# Designing a helical binder for an AsnC/Lrp domain

The surface this binder covers is a helix and neighbouring strands on the AsnC/Lrp ligand binding domain-containing protein, a transcription regulator from Pseudomonadota. It mixes aromatic and aliphatic side chains with charged groups and exposed backbone. The 73-residue minibinder starts with its second helix lying across this patch.

Target sequence: MITRRVAVLDPKKVNAKVTVFVSITTSQHNEEWLKRFAEVIRDVPEVVEFYRMSGQVDYLLRVVVPDIEAYDLFYKRLIARIDIADVSSAFAMEQIKYATALPLNYIPLEKDKGVA

Starting binder: SLEERLEAAYADFIRMSRALEERRDRGFEALEEEGGASEEEYEEVQRRYESAMNRLFQRYLRRLLRLFRAARQ

Predicted starting complex, target first:
Amino acid sequence: MITRRVAVLDPKKVNAKVTVFVSITTSQHNEEWLKRFAEVIRDVPEVVEFYRMSGQVDYLLRVVVPDIEAYDLFYKRLIARIDIADVSSAFAMEQIKYATALPLNYIPLEKDKGVA
Amino acid sequence: SLEERLEAAYADFIRMSRALEERRDRGFEALEEEGGASEEEYEEVQRRYESAMNRLFQRYLRRLLRLFRAARQ
């Protein structure tokens, strides 16, 4: 049982879910592999974001689970169903900034305040 | 068998994680014996434990990947 891992992971979040950024590298760069990978991920609710990356890493997942034991089960299910060359799991230890609003600098806004 | 190897990997992880917990606890106990310590000293003991535990878990996850890949062949 890994109960102590849940208690230690993030006391600032008190009973908060664990976030893991999963980086995936595949040796199979073909459409059939990606289609199968997407099918596996589609029905996995723990995966809340799924990106195809440029650079050394091929894919990135944001995974949310209640504890490390749940992550272990997710990880085993993932690697049992898809042949993955390398997987890196980066655990988010602290959320230093969180914003849901888009920065206004990148959204063109009509001038309704200034009267020229 | 794959199942036996997975069980062994998990058992090794649990054994080593308990050793890290004991090391952390001894670190806290040593600070208490010195008449208490600053918050920074307690935080450092905790950070070392968290870093070591993360490294241990990463090693475990890589071992699982190798076991599943080997089982495919």
């Amino acid at each position: 049982m890994i109960t102590r891992r849940v208690a230690v992971l993030d006391p600032k979040k008190v009973n908060a879910k664990v976030t893991v950024f999963v980086s995936i590298t595949t040796s199979q760069h073909n459409e059939e592999w990606l289609k199968r990978f997407a099918e596996v991920i589609r029905d996995v609710p723990e995966v809340v974001e799924f990106y195809r990356m440029s650079g050394q890493v091929d894919y990135l997942l944001r995974v949310v689970v209640p504890d490390i034991e749940a992550y272990d089960l997710f990880y085993k299910r993932l690697i049992a169903r898809i042949d993955i060359a390398d997987v890196s799991s980066a655990f988010a230890m602290e959320q230093i900034k969180y914003a849901t609003a888009l920065p206004l600098n990148y959204i063109p806004l009509e001038k309704d305040k200034g009267v020229a | 068998s794959l199942e036996e190897r997975l069980e062994a990997a998990y058992a090794d992880f649990i054994r080593m994680s308990r050793a890290l917990e004991e090391r952390r606890d001894r670190g806290f106990e040593a600070l208490e014996e010195e008449g208490g310590a600053s918050e920074e000293e307690y935080e450092e003991v905790q950070r070392r434990y968290e870093s070591a535990m993360n490294r241990l878990f990463q090693r475990y996850l890589r071992r699982l990947l190798r076991l599943f890949r080997a089982a495919r062949q």

All structures and binding changes here come from a computer model's assessment of predicted interfaces, not from measurement. Each design adds swaps to the current lead, the best binder so far, and is compared with it. Residue numbers refer to the binder unless assigned to the target.

## Design 1: L61V/L65E/R72L

L61 packs against target Y71 and Y75, L65 against target I79 and D86, and R72 hydrogen-bonds to the backbone of target I79, A80 and I82. What follows from replacing them?

Prediction: The effect is strongly negative, and the model finds no reliable binding pose. Burying a glutamate beside target D86 and losing arginine's hydrogen bonds are both plausible causes. The starting binder stays.

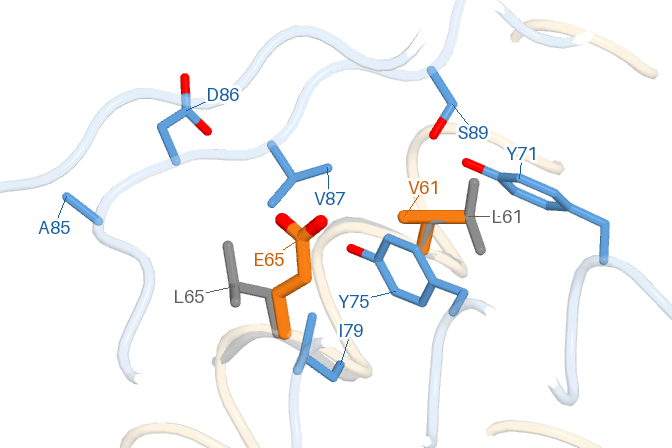
L65E and L61V are overlaid on the earlier pose near target Y75, I79 and D86, with old side chains gray, new ones orange and target residues blue. Here and below, any dashes link polar atoms that lie close in one sampled model; the text follows the consensus of the predictions, so the two can differ.

## Design 2: I14W/Y49F/M53F

I14 on the first helix, and Y49 and M53 on the second, have no consistent target contact. How do these aromatic replacements fare?

Prediction: The swaps are helpful, and this design becomes the current lead. The pose shifts, with W14 against target I68, F53 against target L9 and I68, and F49 grazing target L9. The rings probably extend the hydrophobic interface, though their separate contributions are unknown.

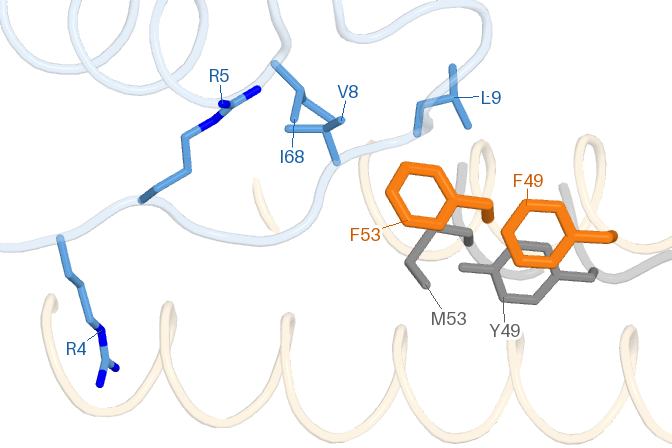
M53F and Y49F are shown with target R5, L9 and I68.

## Design 3: L65A/F68L/R72N

L65 and F68 flank target I79, F68 also meets target A80, and R72 bonds to the backbone there. What do shorter side chains do?

Prediction: Affinity is expected to fall sharply, and no dependable pose emerges. Packing and hydrogen-bonding reach are probably lost together at this end of the helix.

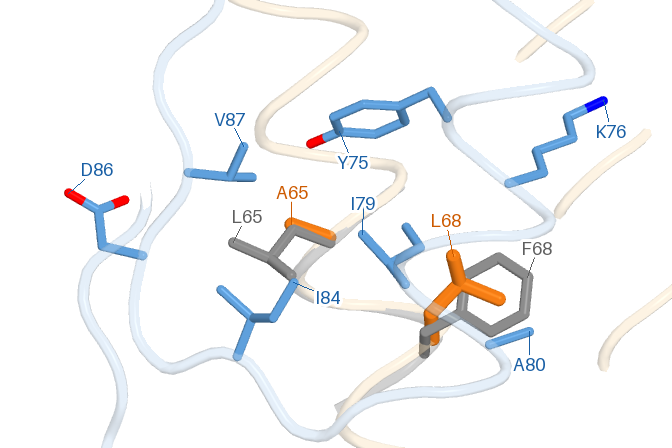
L65A and F68L are overlaid on the earlier pose near target I79, A80 and D86.

## Design 4: Y10I/L61N/L64F

Y10 rests on target D72, L61 on target Y71 and Y75, and L64 on target Y75 and K76. How does this set compare?

Prediction: It is very harmful, leaving the binder's placement uncertain. Asparagine may cover target Y75 poorly while phenylalanine crowds it, but neither swap is tested alone.

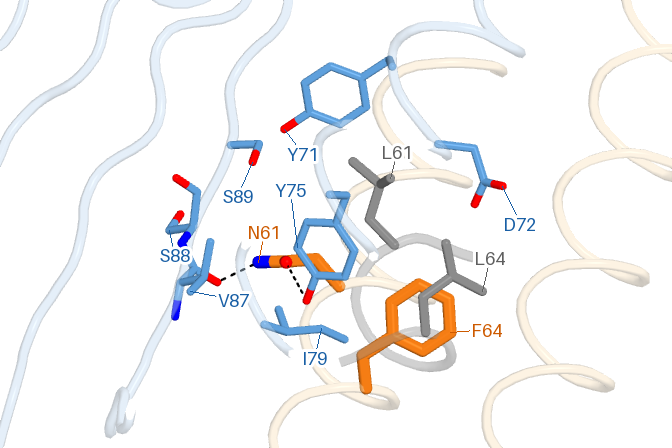
L61N and L64F are shown near target Y71, D72 and Y75.

## Design 5: L64Y/R69K

L64 sits against target Y75 and K76, and R69 hydrogen-bonds to the backbone of target A85. What happens with tyrosine and lysine?

Prediction: The effect is large and negative. K69 bonds to the backbone of target I84 and A85, but Y64 trades target Y75 for I79, and R72 loses its contacts with target I82 and D83. The bulky ring may displace this end of the helix.

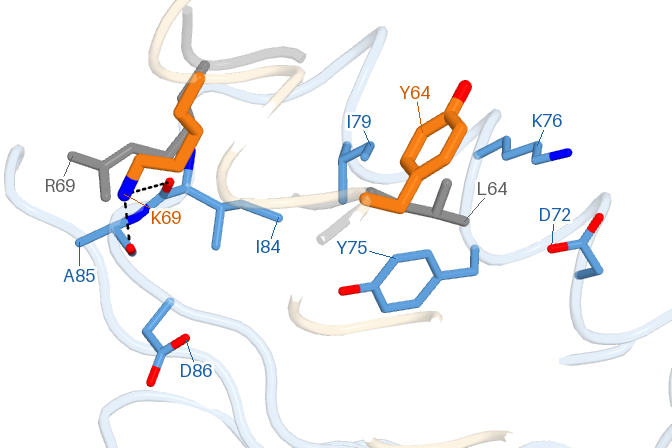
L64Y and R69K are shown with target Y75, K76, I79 and A85.

## Design 6: F57M/Q58Y

F57 packs against target Y71 and F91, while Q58 hydrogen-bonds to the backbone of target S89. Which way does affinity move in the model?

Prediction: It decreases steeply. M57 still finds hydrophobic partners in target I68 and F91, but Y58 makes no lasting contact. Losing glutamine's polar attachment to the strand may be the cost.

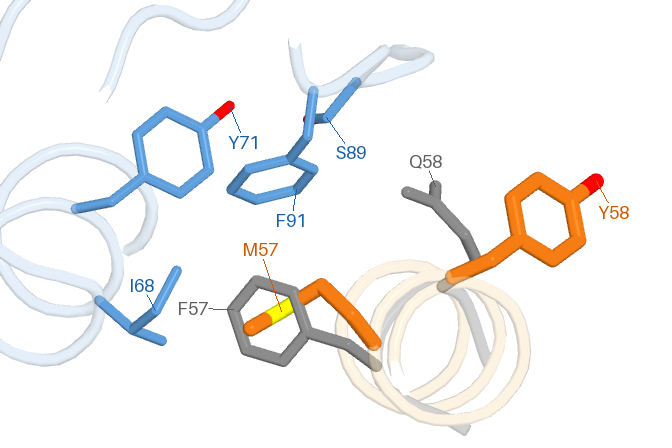
F57M and Q58Y are shown with target I68, Y71, S89 and F91.

## Design 7: F53V/L65Y

F53 covers target L9 and I68, and L65 lies against target I79 and D86. What comes of shrinking one and enlarging the other?

Prediction: The pair is harmful. V53 touches target L9 and P11 but not I68. Y65 gives up target I79 for V87 and backbone bonds to target I84 and A85, while R72 leaves target D83. The new bonds apparently do not repay the lost packing.

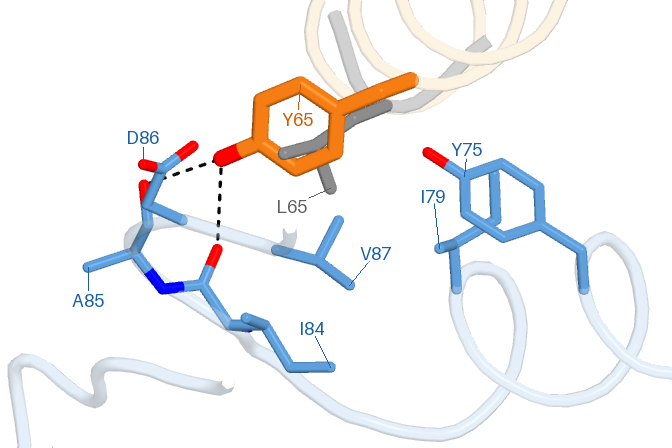
L65Y is shown with target I79, I84, A85 and V87.

## Design 8: E21Q/N54H/L61A

E21 has no regular target partner, N54 brushes target F91, and L61 packs against target Y71 and Y75. What is the combined effect?

Prediction: It is strongly negative, with no trustworthy pose. Alanine probably leaves a gap beside the target's tyrosines, although the other swaps may contribute.

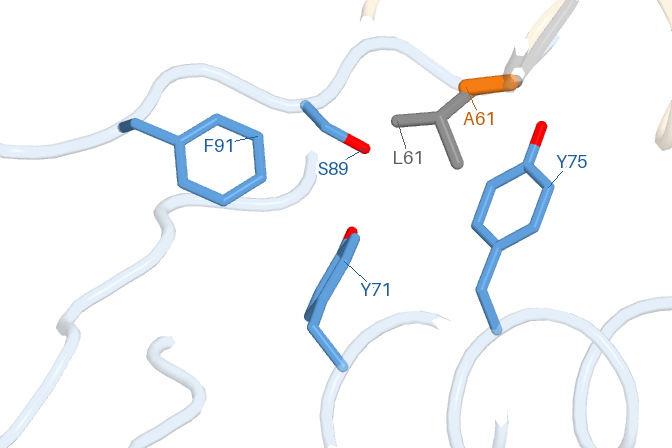
L61A is overlaid on the earlier pose near target Y71 and Y75.

## Design 9: L64F/R72Q

L64 contacts target Y75 and K76, while R72 reaches the backbone around target I79 and lies against target D83. How do phenylalanine and glutamine compare?

Prediction: Modelled affinity drops greatly, and the complex has no well-defined arrangement. Every design with a ring at 64 has fared badly, suggesting limited room. Glutamine also lacks arginine's length and charge.

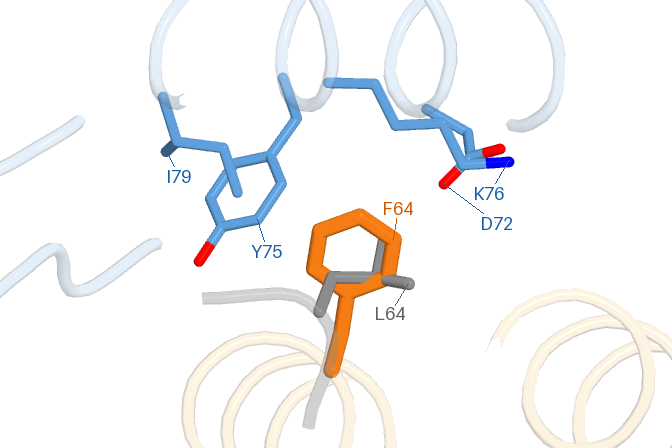
L64F is shown with target D72, Y75, K76 and I79.

## Design 10: F53I/R72L

F53 packs against target L9 and I68, and R72 bonds to the backbone of target I79, A80 and I82. What do aliphatic replacements bring?

Prediction: Their effect is negative. I53 makes no stable contact, and L72 only skims target I79. Hydrophobicity alone seems insufficient, since isoleucine lacks the ring's reach and leucine's side chain cannot donate hydrogen bonds.

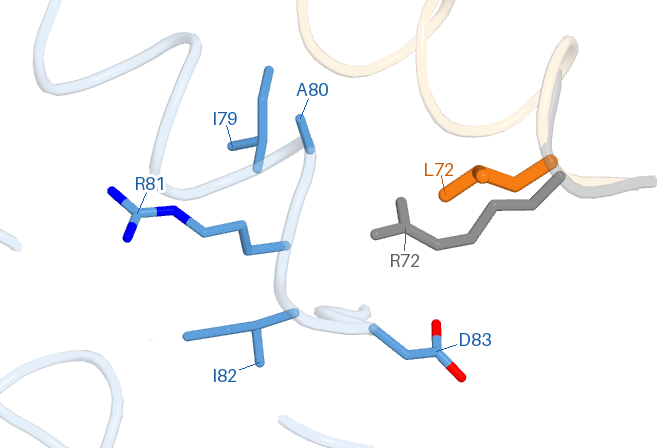
R72L is shown with target I79, A80, I82 and D83.

## Design 11: F57M/L61Q

F57 lies on target Y71 and F91, and L61 on target Y71 and Y75. How does methionine fare alongside glutamine?

Prediction: Computed affinity increases, making this the current lead. Q61 keeps the contacts with target Y75 and adds a hydrogen bond to target S89. M57 stays on target F91, which F53 now also reaches, and L65 gains target I84. Q58 loses its bond to target S89, and R72 its bond to target I82.

Glutamine seems long enough to pack and still offer a polar tip. F57M also appears in design 6, so its partner swap evidently matters.

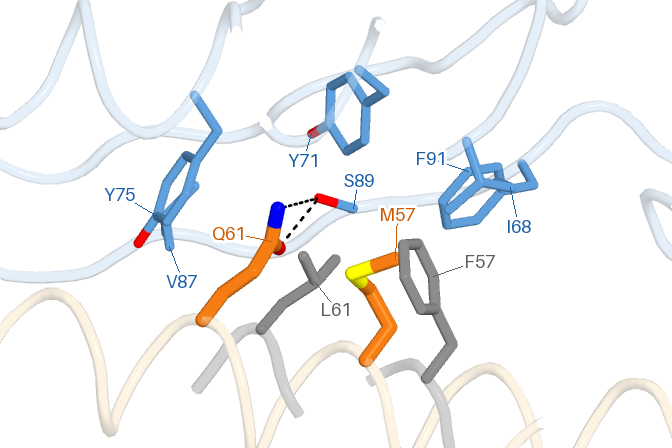
L61Q and F57M are shown with target Y71, Y75, S89 and F91.

## Design 12: W14D/Q61H

W14 now only grazes target E69, while Q61 packs against target Y75 and bonds to target S89. What do aspartate and histidine change?

Prediction: Together they are very harmful. H61 retains those contacts and adds target Y71, D14 has no consistent partner, and L65 loses target I84. The contacts explain little, though aspartate could be repelled by target E69 and D72.

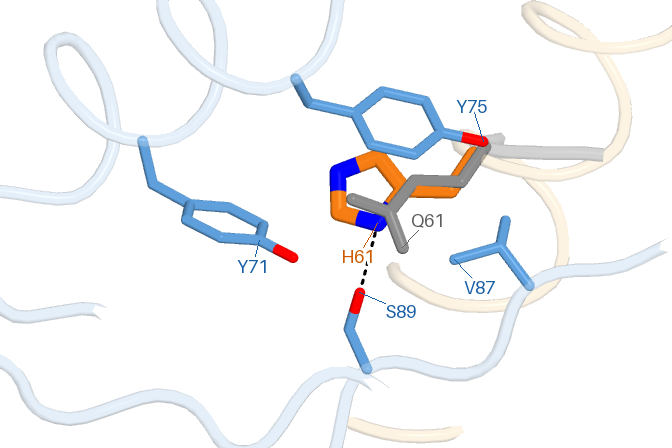
Q61H is shown with target Y71, Y75, V87 and S89.

## Design 13: Q46D/Q61R

Q46 lightly touches target M93, and Q61 spans target Y75 and S89. What is the effect of introducing these charges?

Prediction: It is strongly negative, and the model cannot place the binder with confidence. Arginine may be too long and too charged for the enclosed site at 61.

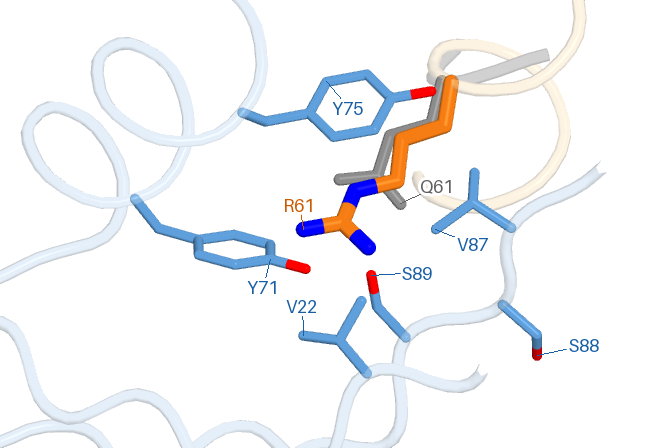
Q61R is overlaid on the earlier pose near target Y71, Y75 and S89.

## Design 14: Y10T/W14Y

On the first helix, Y10 packs against target D72 and W14 brushes target E69. How do these smaller side chains perform?

Prediction: The effect is positive, and the design becomes the current lead. T10 hydrogen-bonds to target K76, while Y14 packs against target E69 and bonds to target D72. Y60 also gains a bond to target K76. Well-placed hydroxyls probably suit this charged face of the target helix.

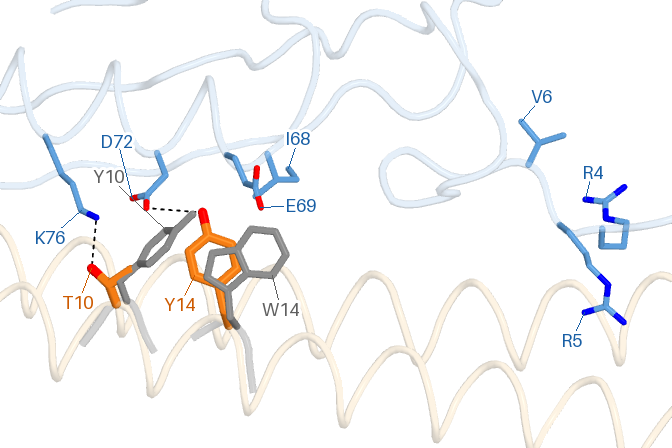
W14Y and Y10T are shown with target E69, D72 and K76.

## Design 15: Y42K/E50K/Q61R

Y42 has no steady partner, E50 rests on target M93, and Q61 contacts target Y75, V87 and S89. What does added positive charge do?

Prediction: Expected affinity decreases substantially. K42 remains unengaged and K50 stays on target M93. R61 forms a salt bridge with target D72 but leaves target V87 and S89. F53 loses target F91, and Y60 and R69 lose bonds to target K76 and I84. Accommodating arginine may disturb more than the salt bridge supplies.

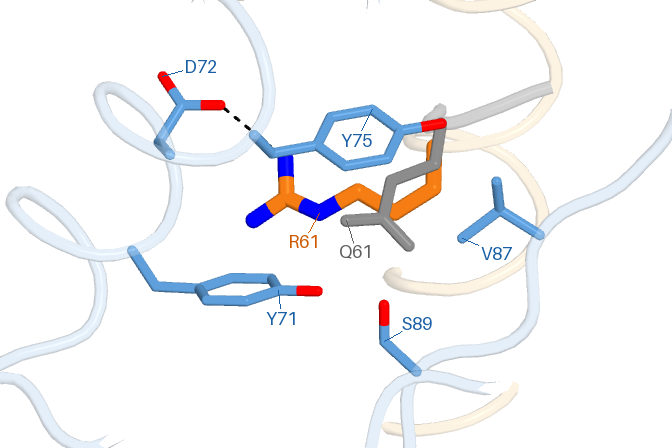
Q61R is shown with target D72, Y75, V87 and S89.

## Design 16: E50M/Q61V/F68T

E50 touches target M93, Q61 bonds to target S89 beside Y75, and F68 covers target I79 and A80. How does this combination fare?

Prediction: The swaps are harmful. M50 keeps target M93, V61 packs against target Y75, V87 and S89 without the serine hydrogen bond, and T68 retains only target I79. Y60 loses its bond to target K76. These losses seem to outweigh new bonds from N54 and Q58 to the target backbone.

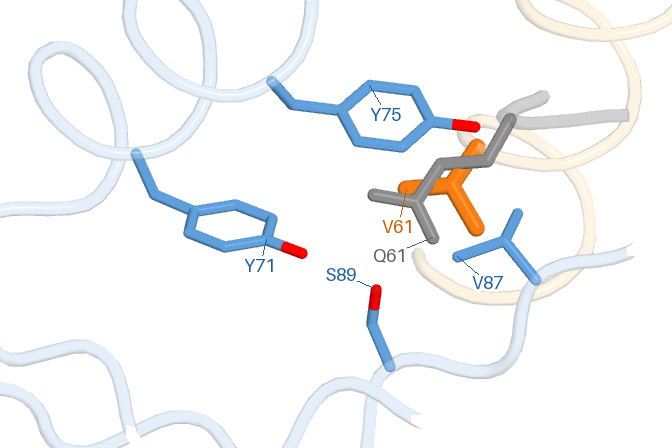
Q61V is shown with target Y71, Y75, V87 and S89.

## Design 17: E21V/L65A

E21 makes no consistent target contact, while L65 packs against target I79 and D86. What results from valine and alanine?

Prediction: The effect is strongly negative, with no credible pose. Because E21 lies outside the interface, lost packing at 65 is the likelier cause, as design 3 also suggests.

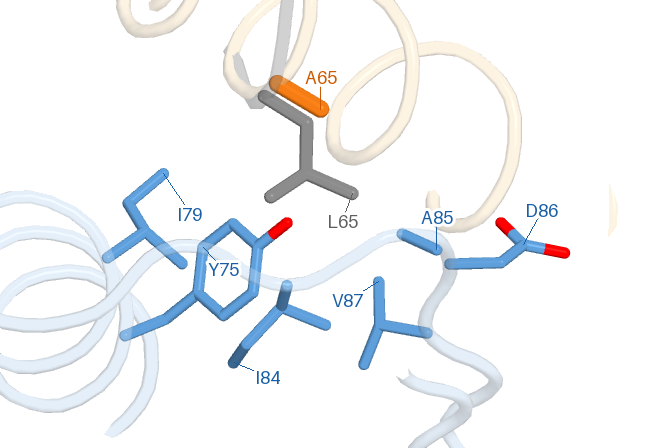
L65A is overlaid on the earlier pose near target I79, D86 and V87.

## The best design

Design 14 is the best overall, with a confidently modelled interface and predicted affinity far above the start. It carries Y10T/I14Y/Y49F/M53F/F57M/L61Q, accumulated through designs 2, 11 and 14.

Final binder: SLEERLEAATADFYRMSRALEERRDRGFEALEEEGGASEEEYEEVQRRFESAFNRLMQRYQRRLLRLFRAARQ

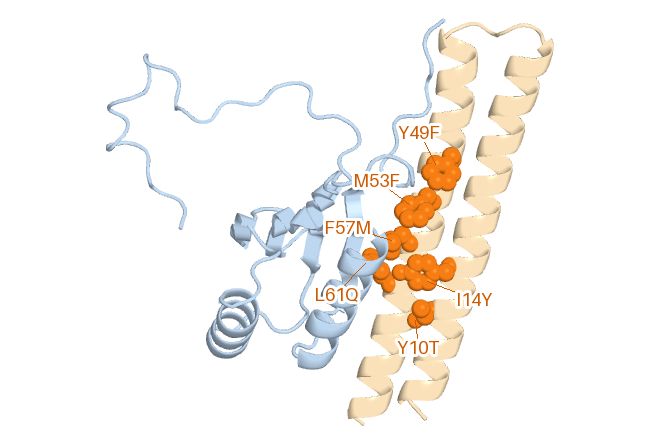
The final complex shows the target in pale blue and the binder in pale orange, with side chains that differ from the start as orange spheres.

## What this target wants

Since swaps were always combined, preferences at single positions are inferences. The predictions favor a hydrophobic core along the binder's second helix: F49 and F53 over target L9, F53 and M57 against target F91, L64 beside target Y75, and L65 and F68 around target I79.

They also favor precisely placed polar groups. Glutamine at 61 both packs against target Y75 and bonds to target S89, while Q58 bonds to the same strand. T10, Y14 and Y60 offer hydroxyls to target D72 and K76. Arginines at 69 and 72 reach the target backbone near D83, and R62 pairs with target D86.

The predictions argue against rings at 64, smaller side chains at 53 and 68, alanine, glutamate or tyrosine at 65, and giving up R72. At 61, designs with alanine, valine, asparagine, histidine or arginine all fall behind, so an extra contact or salt bridge is not enough to recommend a swap.